# Mutational analysis of a minibinder designed against prebacteriocin

The starting design is a 73-residue minibinder with three helices, modelled against a Lactobacillaceae prebacteriocin.

Target sequence: MTEENSEILLNKMSKAYMDPEVEKIPELKKILLKHASELNENMSYIQVVTGLSNEISAYYLKHHSIPESVLNVYNHIKSEVRSGKIDADEMRKHALAAGILSFPINFGSL

Starting design: SKKEKEKLIKEIKKLTKEVLKKHGIEGLSDDEIEEAAAQFLYIYGPTPGTPIELMTEEELKEAIEAYKKYLSQ

This is the structural model for those sequences.
């Protein structure tokens, strides 16, 4: 259920936001706050998790490190995809529409 | 294990270079190869958007199979 999933995700995001290590990283605080606001404003769950997971992944690719509390948020989303609670193909469609797939090569379309 | 994951990640980077070469792209830095892998695996991999260094061994093996399938076409 999307309301139950949102509550669990928001709890993990709140814990990450309060993490002393994250307090030192404004970029991660902004990511967490933005997507928590989206969940509270009734943006669809799949749109939120697509954007949130992408920004966390982009942060890791740029900095090659990530606080464990933020990794926990990321891994929760990943577990929902692997269990089928989040449809991976729908996630890909939202990522494509949002322009997340921006590398100069088109490996293929969804 | 850590050593097994490092081996699988090296294999994925090799496969990423093979895909890029088929598209006429060579000479990318290690960071650029990692980004290309993330984009490729967003489409064909087990979990959209997961950097290879954050994948489990199971996910890395699935990613390698996705590359092999793509390259066999």
């Amino acid at each position: 259920m999307t309301e139950e999933n949102s509550e669990i995700l928001l709890n993990k995001m709140s814990k990450a936001y309060m993490d002393p290590e994250v307090e030192k990283i404004p970029e991660l605080k902004k990511i967490l706050l933005k997507h928590a606001s989206e969940l509270n404003e009734n943006m669809s769950y799949i749109q939120v998790v697509t954007g949130l997971s992408n920004e966390i992944s982009a942060y890791y690719l740029k900095h090659h490190s990530i606080p464990e509390s933020v990794l926990n948020v990321y891994n929760h989303i990943k577990s929902e995809v692997r269990s089928g609670k989040i449809d991976a193909d729908e996630m890909r469609k939202h990522a494509l529409a949002a322009g997340i797939l921006s590398f100069p090569i088109n490996f293929g379309s969804l | 294990s850590k050593k097994e994951k490092e081996k699988l990640i090296k294999e994925i980077k090799k496969l990423t270079k093979e895909v890029l070469k088929k598209h006429g792209i060579e000479g990318l830095s290690d960071d650029e190869i990692e980004e290309a892998a993330a984009q490729f695996l967003y489409i064909y991999g087990p979990t959209p958007g997961t950097p290879i260094e954050l994948m489990t061994e199971e996910e890395l093996k699935e990613a390698i199979e996705a590359y092999k399938k793509y390259l066999s076409q």

Binder helices 1 and 2 lie against the target's Leu101–Leu110 stretch, and helix 2 also reaches target Arg92. The following loop crosses target Tyr60 and Tyr74, while glutamates on helix 3 face target Lys78 and Arg82.

All structures and binding effects here are computed predictions, not experimental measurements. Mutations are always in the binder, and each design is compared with the working design, the best so far.

## Design 1

In p.Glu34Gln/p.Thr47Leu/p.Glu59Gln, Glu34 initially grazes target Leu61 and His64, Thr47 rests on target Lys78 and Val81, and Glu59 forms salt bridges with target Lys78 and Arg82. The combination is predicted to be very harmful. No reliable binding mode emerges, possibly because glutamine lacks the charge for those bridges.

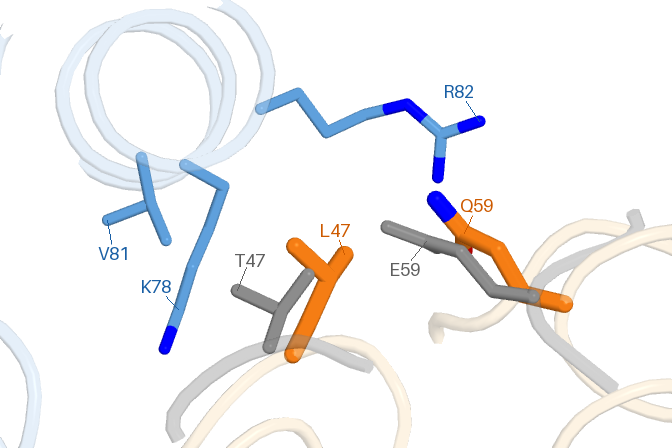
Binder p.Thr47Leu/p.Glu59Gln near target Lys78, Val81 and Arg82, with old side chains gray, new ones orange and target residues blue. The close-ups each come from a single predicted structure, whose polar contacts are dashed; the text follows the consensus of the predictions, so the two can differ.

## Design 2

The mutations p.Pro46Asn/p.Glu53Asp/p.Ser72Asn replace a loop proline skimming target Arg82, a glutamate hydrogen-bonded to target Tyr60, and a serine without steady contact. The calculation strongly favors this set, which becomes the working design. Asp53 still touches Tyr60 but loses the hydrogen bond, and neither asparagine adds a contact, so the contacts do not explain the gain.

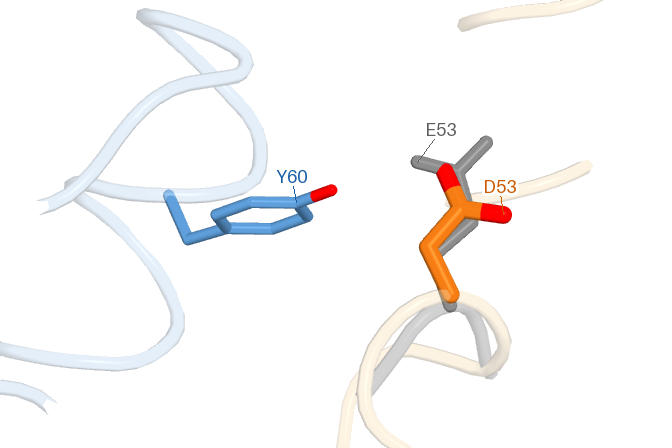
Binder p.Glu53Asp beside target Tyr60.

## Design 3

Before p.His23Leu/p.Tyr44Pro/p.Asp53Met, His23 touches target Leu110, Tyr44 contacts target Phe107 and hydrogen-bonds to its backbone, and Asp53 meets target Tyr60. The result is strongly disfavored. The binder repositions, with Leu23 on target Ile105, Pro44 on target Gly108 and Met53 still on Tyr60. Proline may distort the end of helix 2, and it cannot supply tyrosine's hydrogen bond.

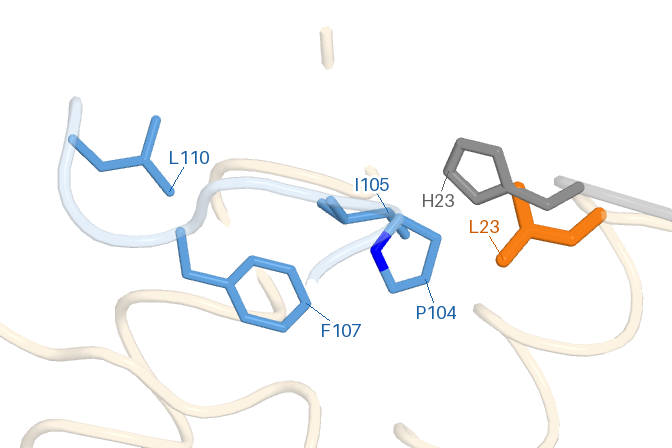
Binder p.His23Leu near target Pro104, Ile105, Phe107 and Leu110.

## Design 4

With p.Ile25Asn/p.Pro51Val/p.Leu54Ile, three nonpolar loop residues change. On the target, Ile25 touches Ile105, Pro51 covers Ser57, Tyr60 and Leu61, and Leu54 meets Tyr60 and Leu71. The predicted effect is very harmful. Val51 and Ile54 keep these partners and add target Tyr74, but Asn25 leaves Ile105. Lost hydrophobic burial or reduced loop rigidity may be responsible.

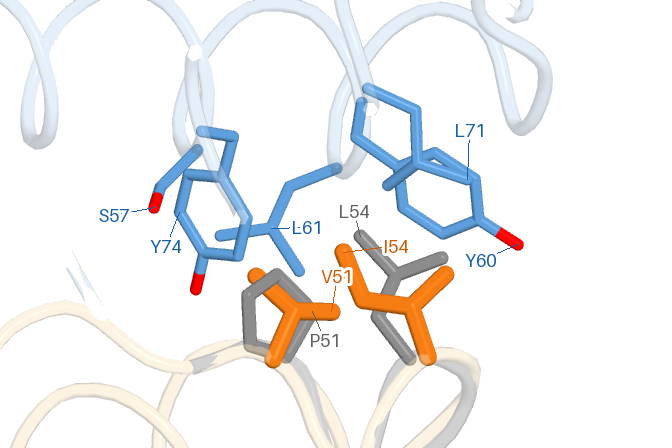
Binder p.Pro51Val/p.Leu54Ile among target Ser57, Tyr60, Leu61, Leu71 and Tyr74.

## Design 5

The pair p.Glu34Gln/p.Thr47Gly alters Glu34, at the edge of target Leu61 and His64, and Thr47, now without a steady partner. It is predicted to be helpful and is carried forward. Gln34 only brushes Leu61, Gly47 brushes target Val81, and binder Glu58 loses its salt bridge to target Arg82. Glycine may relax the loop, although the contacts offer no clear explanation. Gln34's tolerance here points toward the other mutations in design 1.

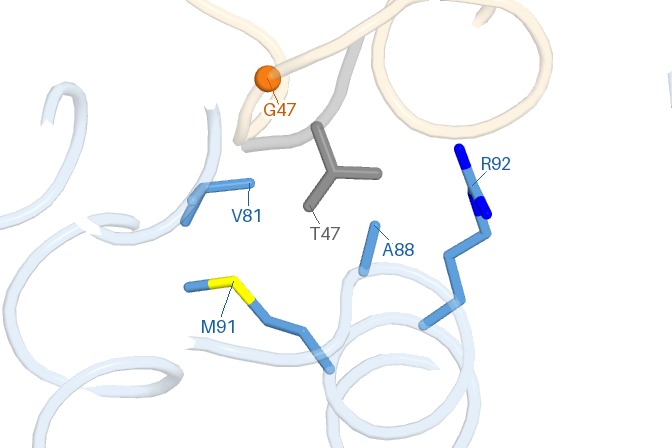
Binder p.Thr47Gly near target Val81, Ala88, Met91 and Arg92.

## Design 6

In p.Ile43Tyr/p.Glu59Ala, the original Ile43 hydrogen-bonds through its backbone to target Arg92, and Glu59 pairs with target Lys78 and Arg82. The calculation strongly disfavors the design and cannot place it reliably. Alanine forms no salt bridges, and tyrosine may crowd the end of helix 2.

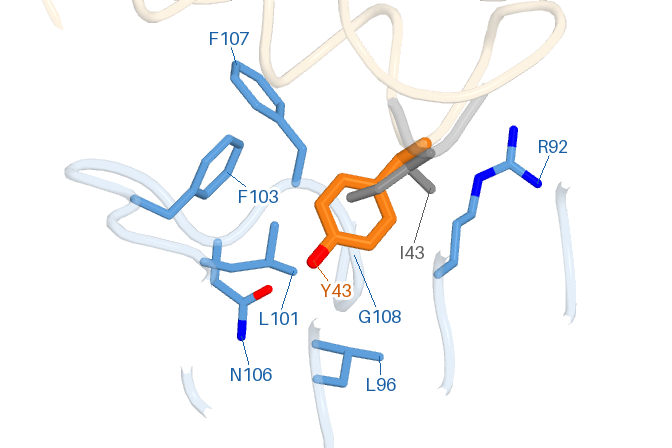
Binder p.Ile43Tyr near target Arg92, Leu101, Phe103 and Phe107.

## Design 7

The mutations p.Ile43Arg/p.Asp53Phe change the residues facing target Arg92 and Tyr60, respectively. They are predicted to be very harmful, leaving the binding mode uncertain. Arginine could be repelled by Arg92, while phenylalanine removes a carboxylate beside Tyr60.

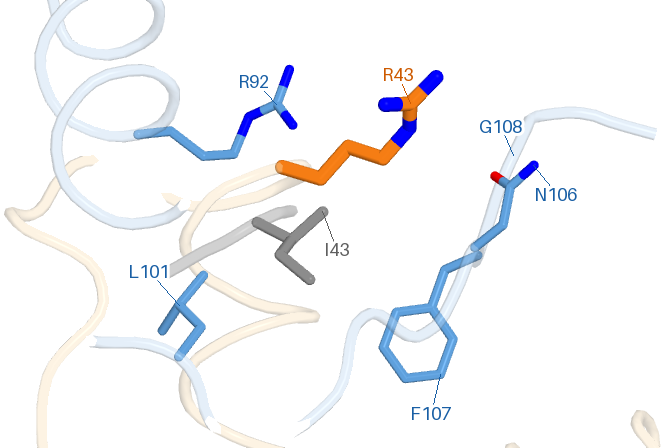
Binder p.Ile43Arg near target Arg92, Leu101 and Phe107.

## Design 8

Before p.Leu20Gln/p.Glu62Ile, Leu20 leans on target Phe107 and Glu62 forms a salt bridge with target Arg82. This pair is strongly disfavored. Gln20 only skims target Ile105–Phe107, Ile62 has no steady partner, and binder Gly45 loses its hydrogen bond to target Arg92. Both swaps appear mismatched, with a polar group facing an aromatic ring and a hydrocarbon facing a charge.

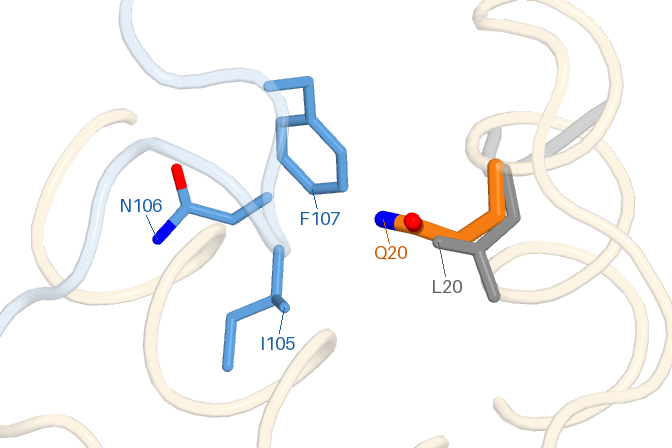
Binder p.Leu20Gln beside target Ile105, Asn106 and Phe107.

## Design 9

The set p.Ile43Asp/p.Tyr44Asn/p.Asp53Leu replaces residues contacting target Arg92, Phe107 and Tyr60, respectively. The calculation predicts it to be very harmful and finds no dependable complex. Small polar residues probably strip hydrophobic surface from the end of helix 2, a loss that an acid near Arg92 does not offset in this combination.

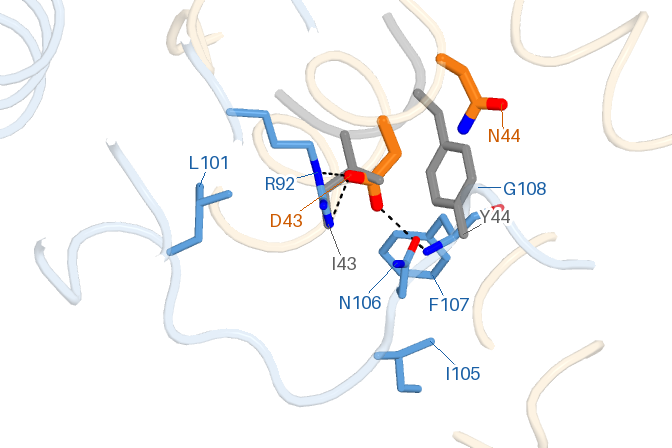
Binder p.Ile43Asp/p.Tyr44Asn near target Arg92, Leu101, Ile105 and Phe107.

## Design 10

In p.Gly45Gln/p.Thr50Tyr, Gly45 starts with a backbone hydrogen bond to target Arg92, and Thr50 with backbone and side-chain hydrogen bonds to target Tyr74. The design is strongly disfavored. Those bonds disappear, although Tyr50 still touches target Tyr74 and Lys78, and binder Glu59 disengages from target Arg82. The loop seems to need small residues to align its polar groups.

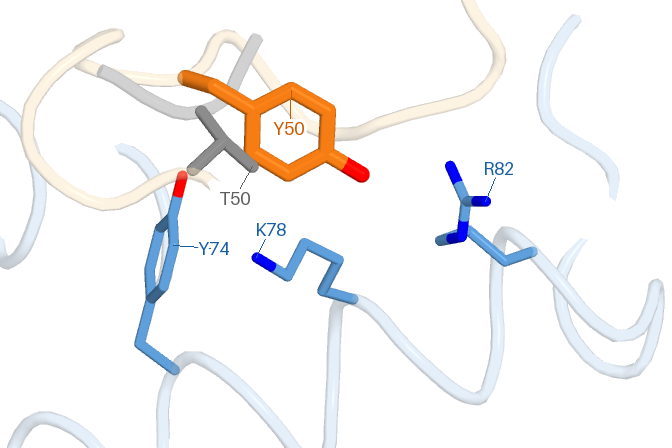
Binder p.Thr50Tyr near target Tyr74, Lys78 and Arg82.

## Design 11

The pair p.Ala36Met/p.Pro48Thr changes Ala36, in marginal contact with target Phe103 and Phe107, and Pro48, seated against target Lys78, Val81 and Met91. It is predicted to be very harmful. Met36 engages Phe103, but Thr48 loses Lys78. A polar, branched side chain may suit this largely nonpolar site poorly.

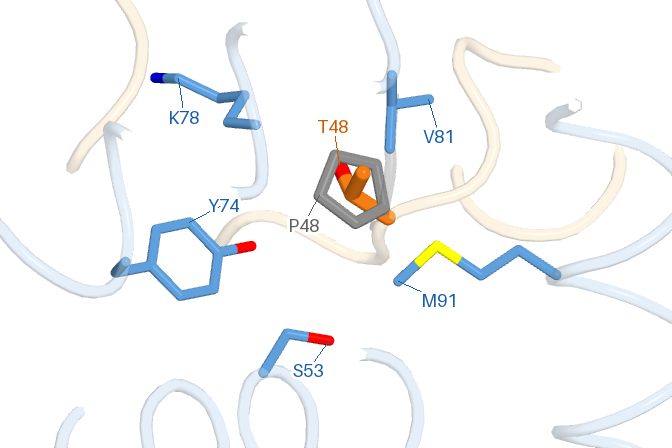
Binder p.Pro48Thr among target Tyr74, Lys78, Val81 and Met91.

## Design 12

With p.Ala36Gly/p.Glu59Asp, both the alanine near target Phe103 and the glutamate bridging target Lys78 and Arg82 are shortened. The calculation strongly disfavors this, and placement becomes unreliable. Aspartate keeps the charge but may lack the reach, and glycine may destabilize helix 2.

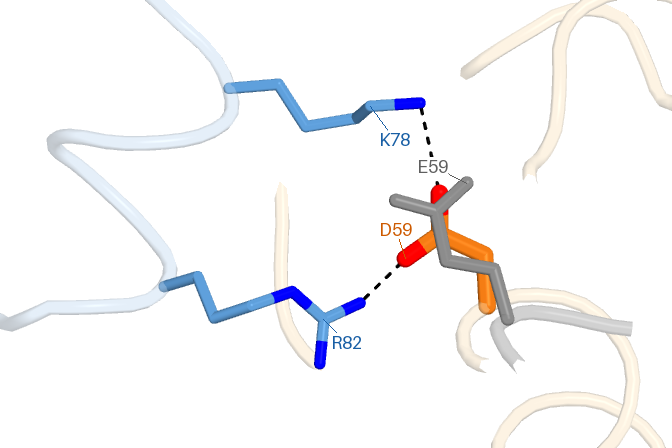
Binder p.Glu59Asp facing target Lys78 and Arg82.

## Design 13

The mutations p.Asp53Ser/p.Glu59Lys replace the acid beside target Tyr60 and the acid paired with target Lys78 and Arg82. The prediction is very harmful, with no well-defined complex. Lys59 would face two positive side chains, making repulsion a plausible cause.

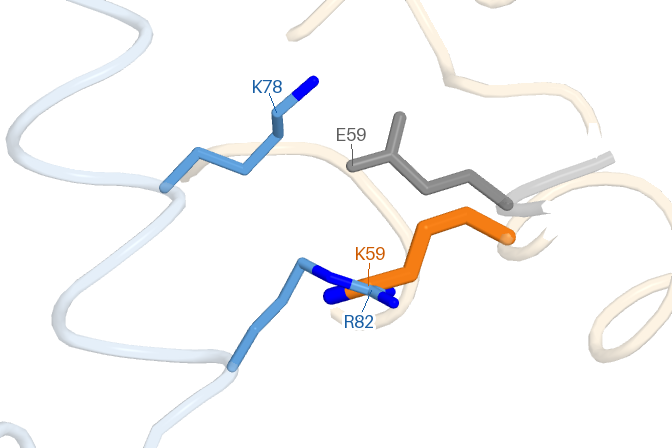
Binder p.Glu59Lys near target Lys78 and Arg82, with the variant overlaid on the earlier design's pose.

## Design 14

Before p.Leu20Ala/p.Glu32Met/p.Ile43Lys, Leu20 touches target Phe107, Glu32 has no steady partner, and the Ile43 backbone bonds to target Arg92. The set is strongly disfavored. The binder settles differently: Met32 reaches target Phe103, Ala20 scarcely meets Phe107, and binder residues 42 and 43 both lose their bonds to Arg92. Reduced hydrophobic bulk at positions 20 and 43 may explain this.

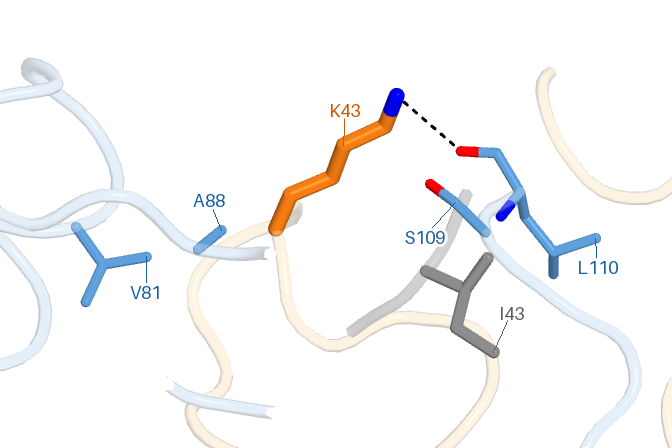
Binder p.Ile43Lys near target Val81, Ala88, Ser109 and Leu110, with the old binder overlaid on the new pose.

## Design 15

In p.Pro48Met/p.Asp53Glu, Pro48 initially contacts target Lys78, Val81 and Met91, and Asp53 lies against target Tyr60. The pair is favored by the calculation and becomes the working design. Met48 keeps proline's partners and adds target Tyr74 and Ile77, apparently filling the site more completely. Glu53 regains the hydrogen bond to Tyr60, and binder Glu58 again pairs with target Arg82. Either mutation could contribute.

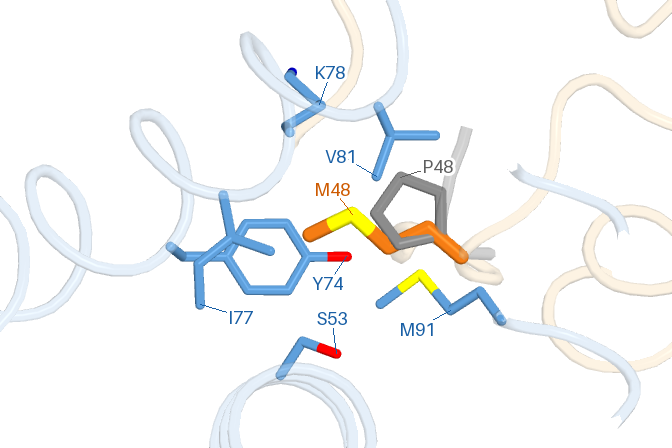
Binder p.Pro48Met among target Tyr74, Ile77, Lys78, Val81 and Met91.

## Design 16

The pair p.Tyr44Trp/p.Glu59Tyr replaces Tyr44, now without steady contact, and Glu59, still paired with target Lys78 and Arg82. It is predicted to be very harmful. No trustworthy binding mode is found, as with every design replacing Glu59, although that residue never changes alone.

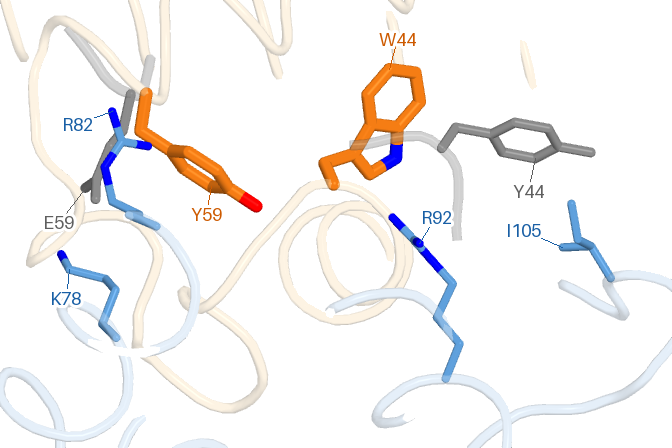
Binder p.Tyr44Trp/p.Glu59Tyr near target Lys78, Arg82, Arg92 and Ile105, with the variant overlaid on the earlier design's pose.

## The final design and the target's preferences

Design 15 is the best overall, strongly favored over the start and with a confidently predicted interface. Its net changes are p.Glu34Gln/p.Pro46Asn/p.Thr47Gly/p.Pro48Met/p.Ser72Asn.

Final sequence: SKKEKEKLIKEIKKLTKEVLKKHGIEGLSDDEIQEAAAQFLYIYGNGMGTPIELMTEEELKEAIEAYKKYLNQ

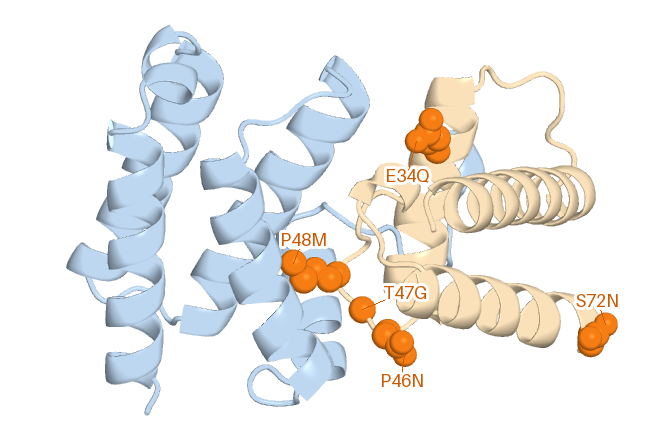
The final complex, with the target pale blue, the binder pale orange and side chains differing from the start as orange spheres.

Because mutations always come in groups, preferences at single positions are inferences. The predictions favor binder glutamates facing the target's basic patch, with Glu59 spanning Lys78 and Arg82, and Glu58 and Glu62 joining at Arg82. In the loop, they favor a long nonpolar residue at 48 between target Tyr74 and Met91, Thr50 hydrogen-bonding to target Tyr74, and Pro51, Leu54 and an acidic residue 53 around target Tyr60. Hydrophobic Val19, Leu20 and Phe40 cover target Phe107. Binder Tyr42 and Ile43 cover target Leu101 and, with Gly45, offer their backbone to target Arg92.

The predictions disfavor designs that neutralize, shorten or reverse the charged side chain at binder position 59, put charged or aromatic residues at 43, enlarge 45 and 50, or make 20 small or polar. Extra hydrophobic contact with target Phe103 does not compensate for losses elsewhere.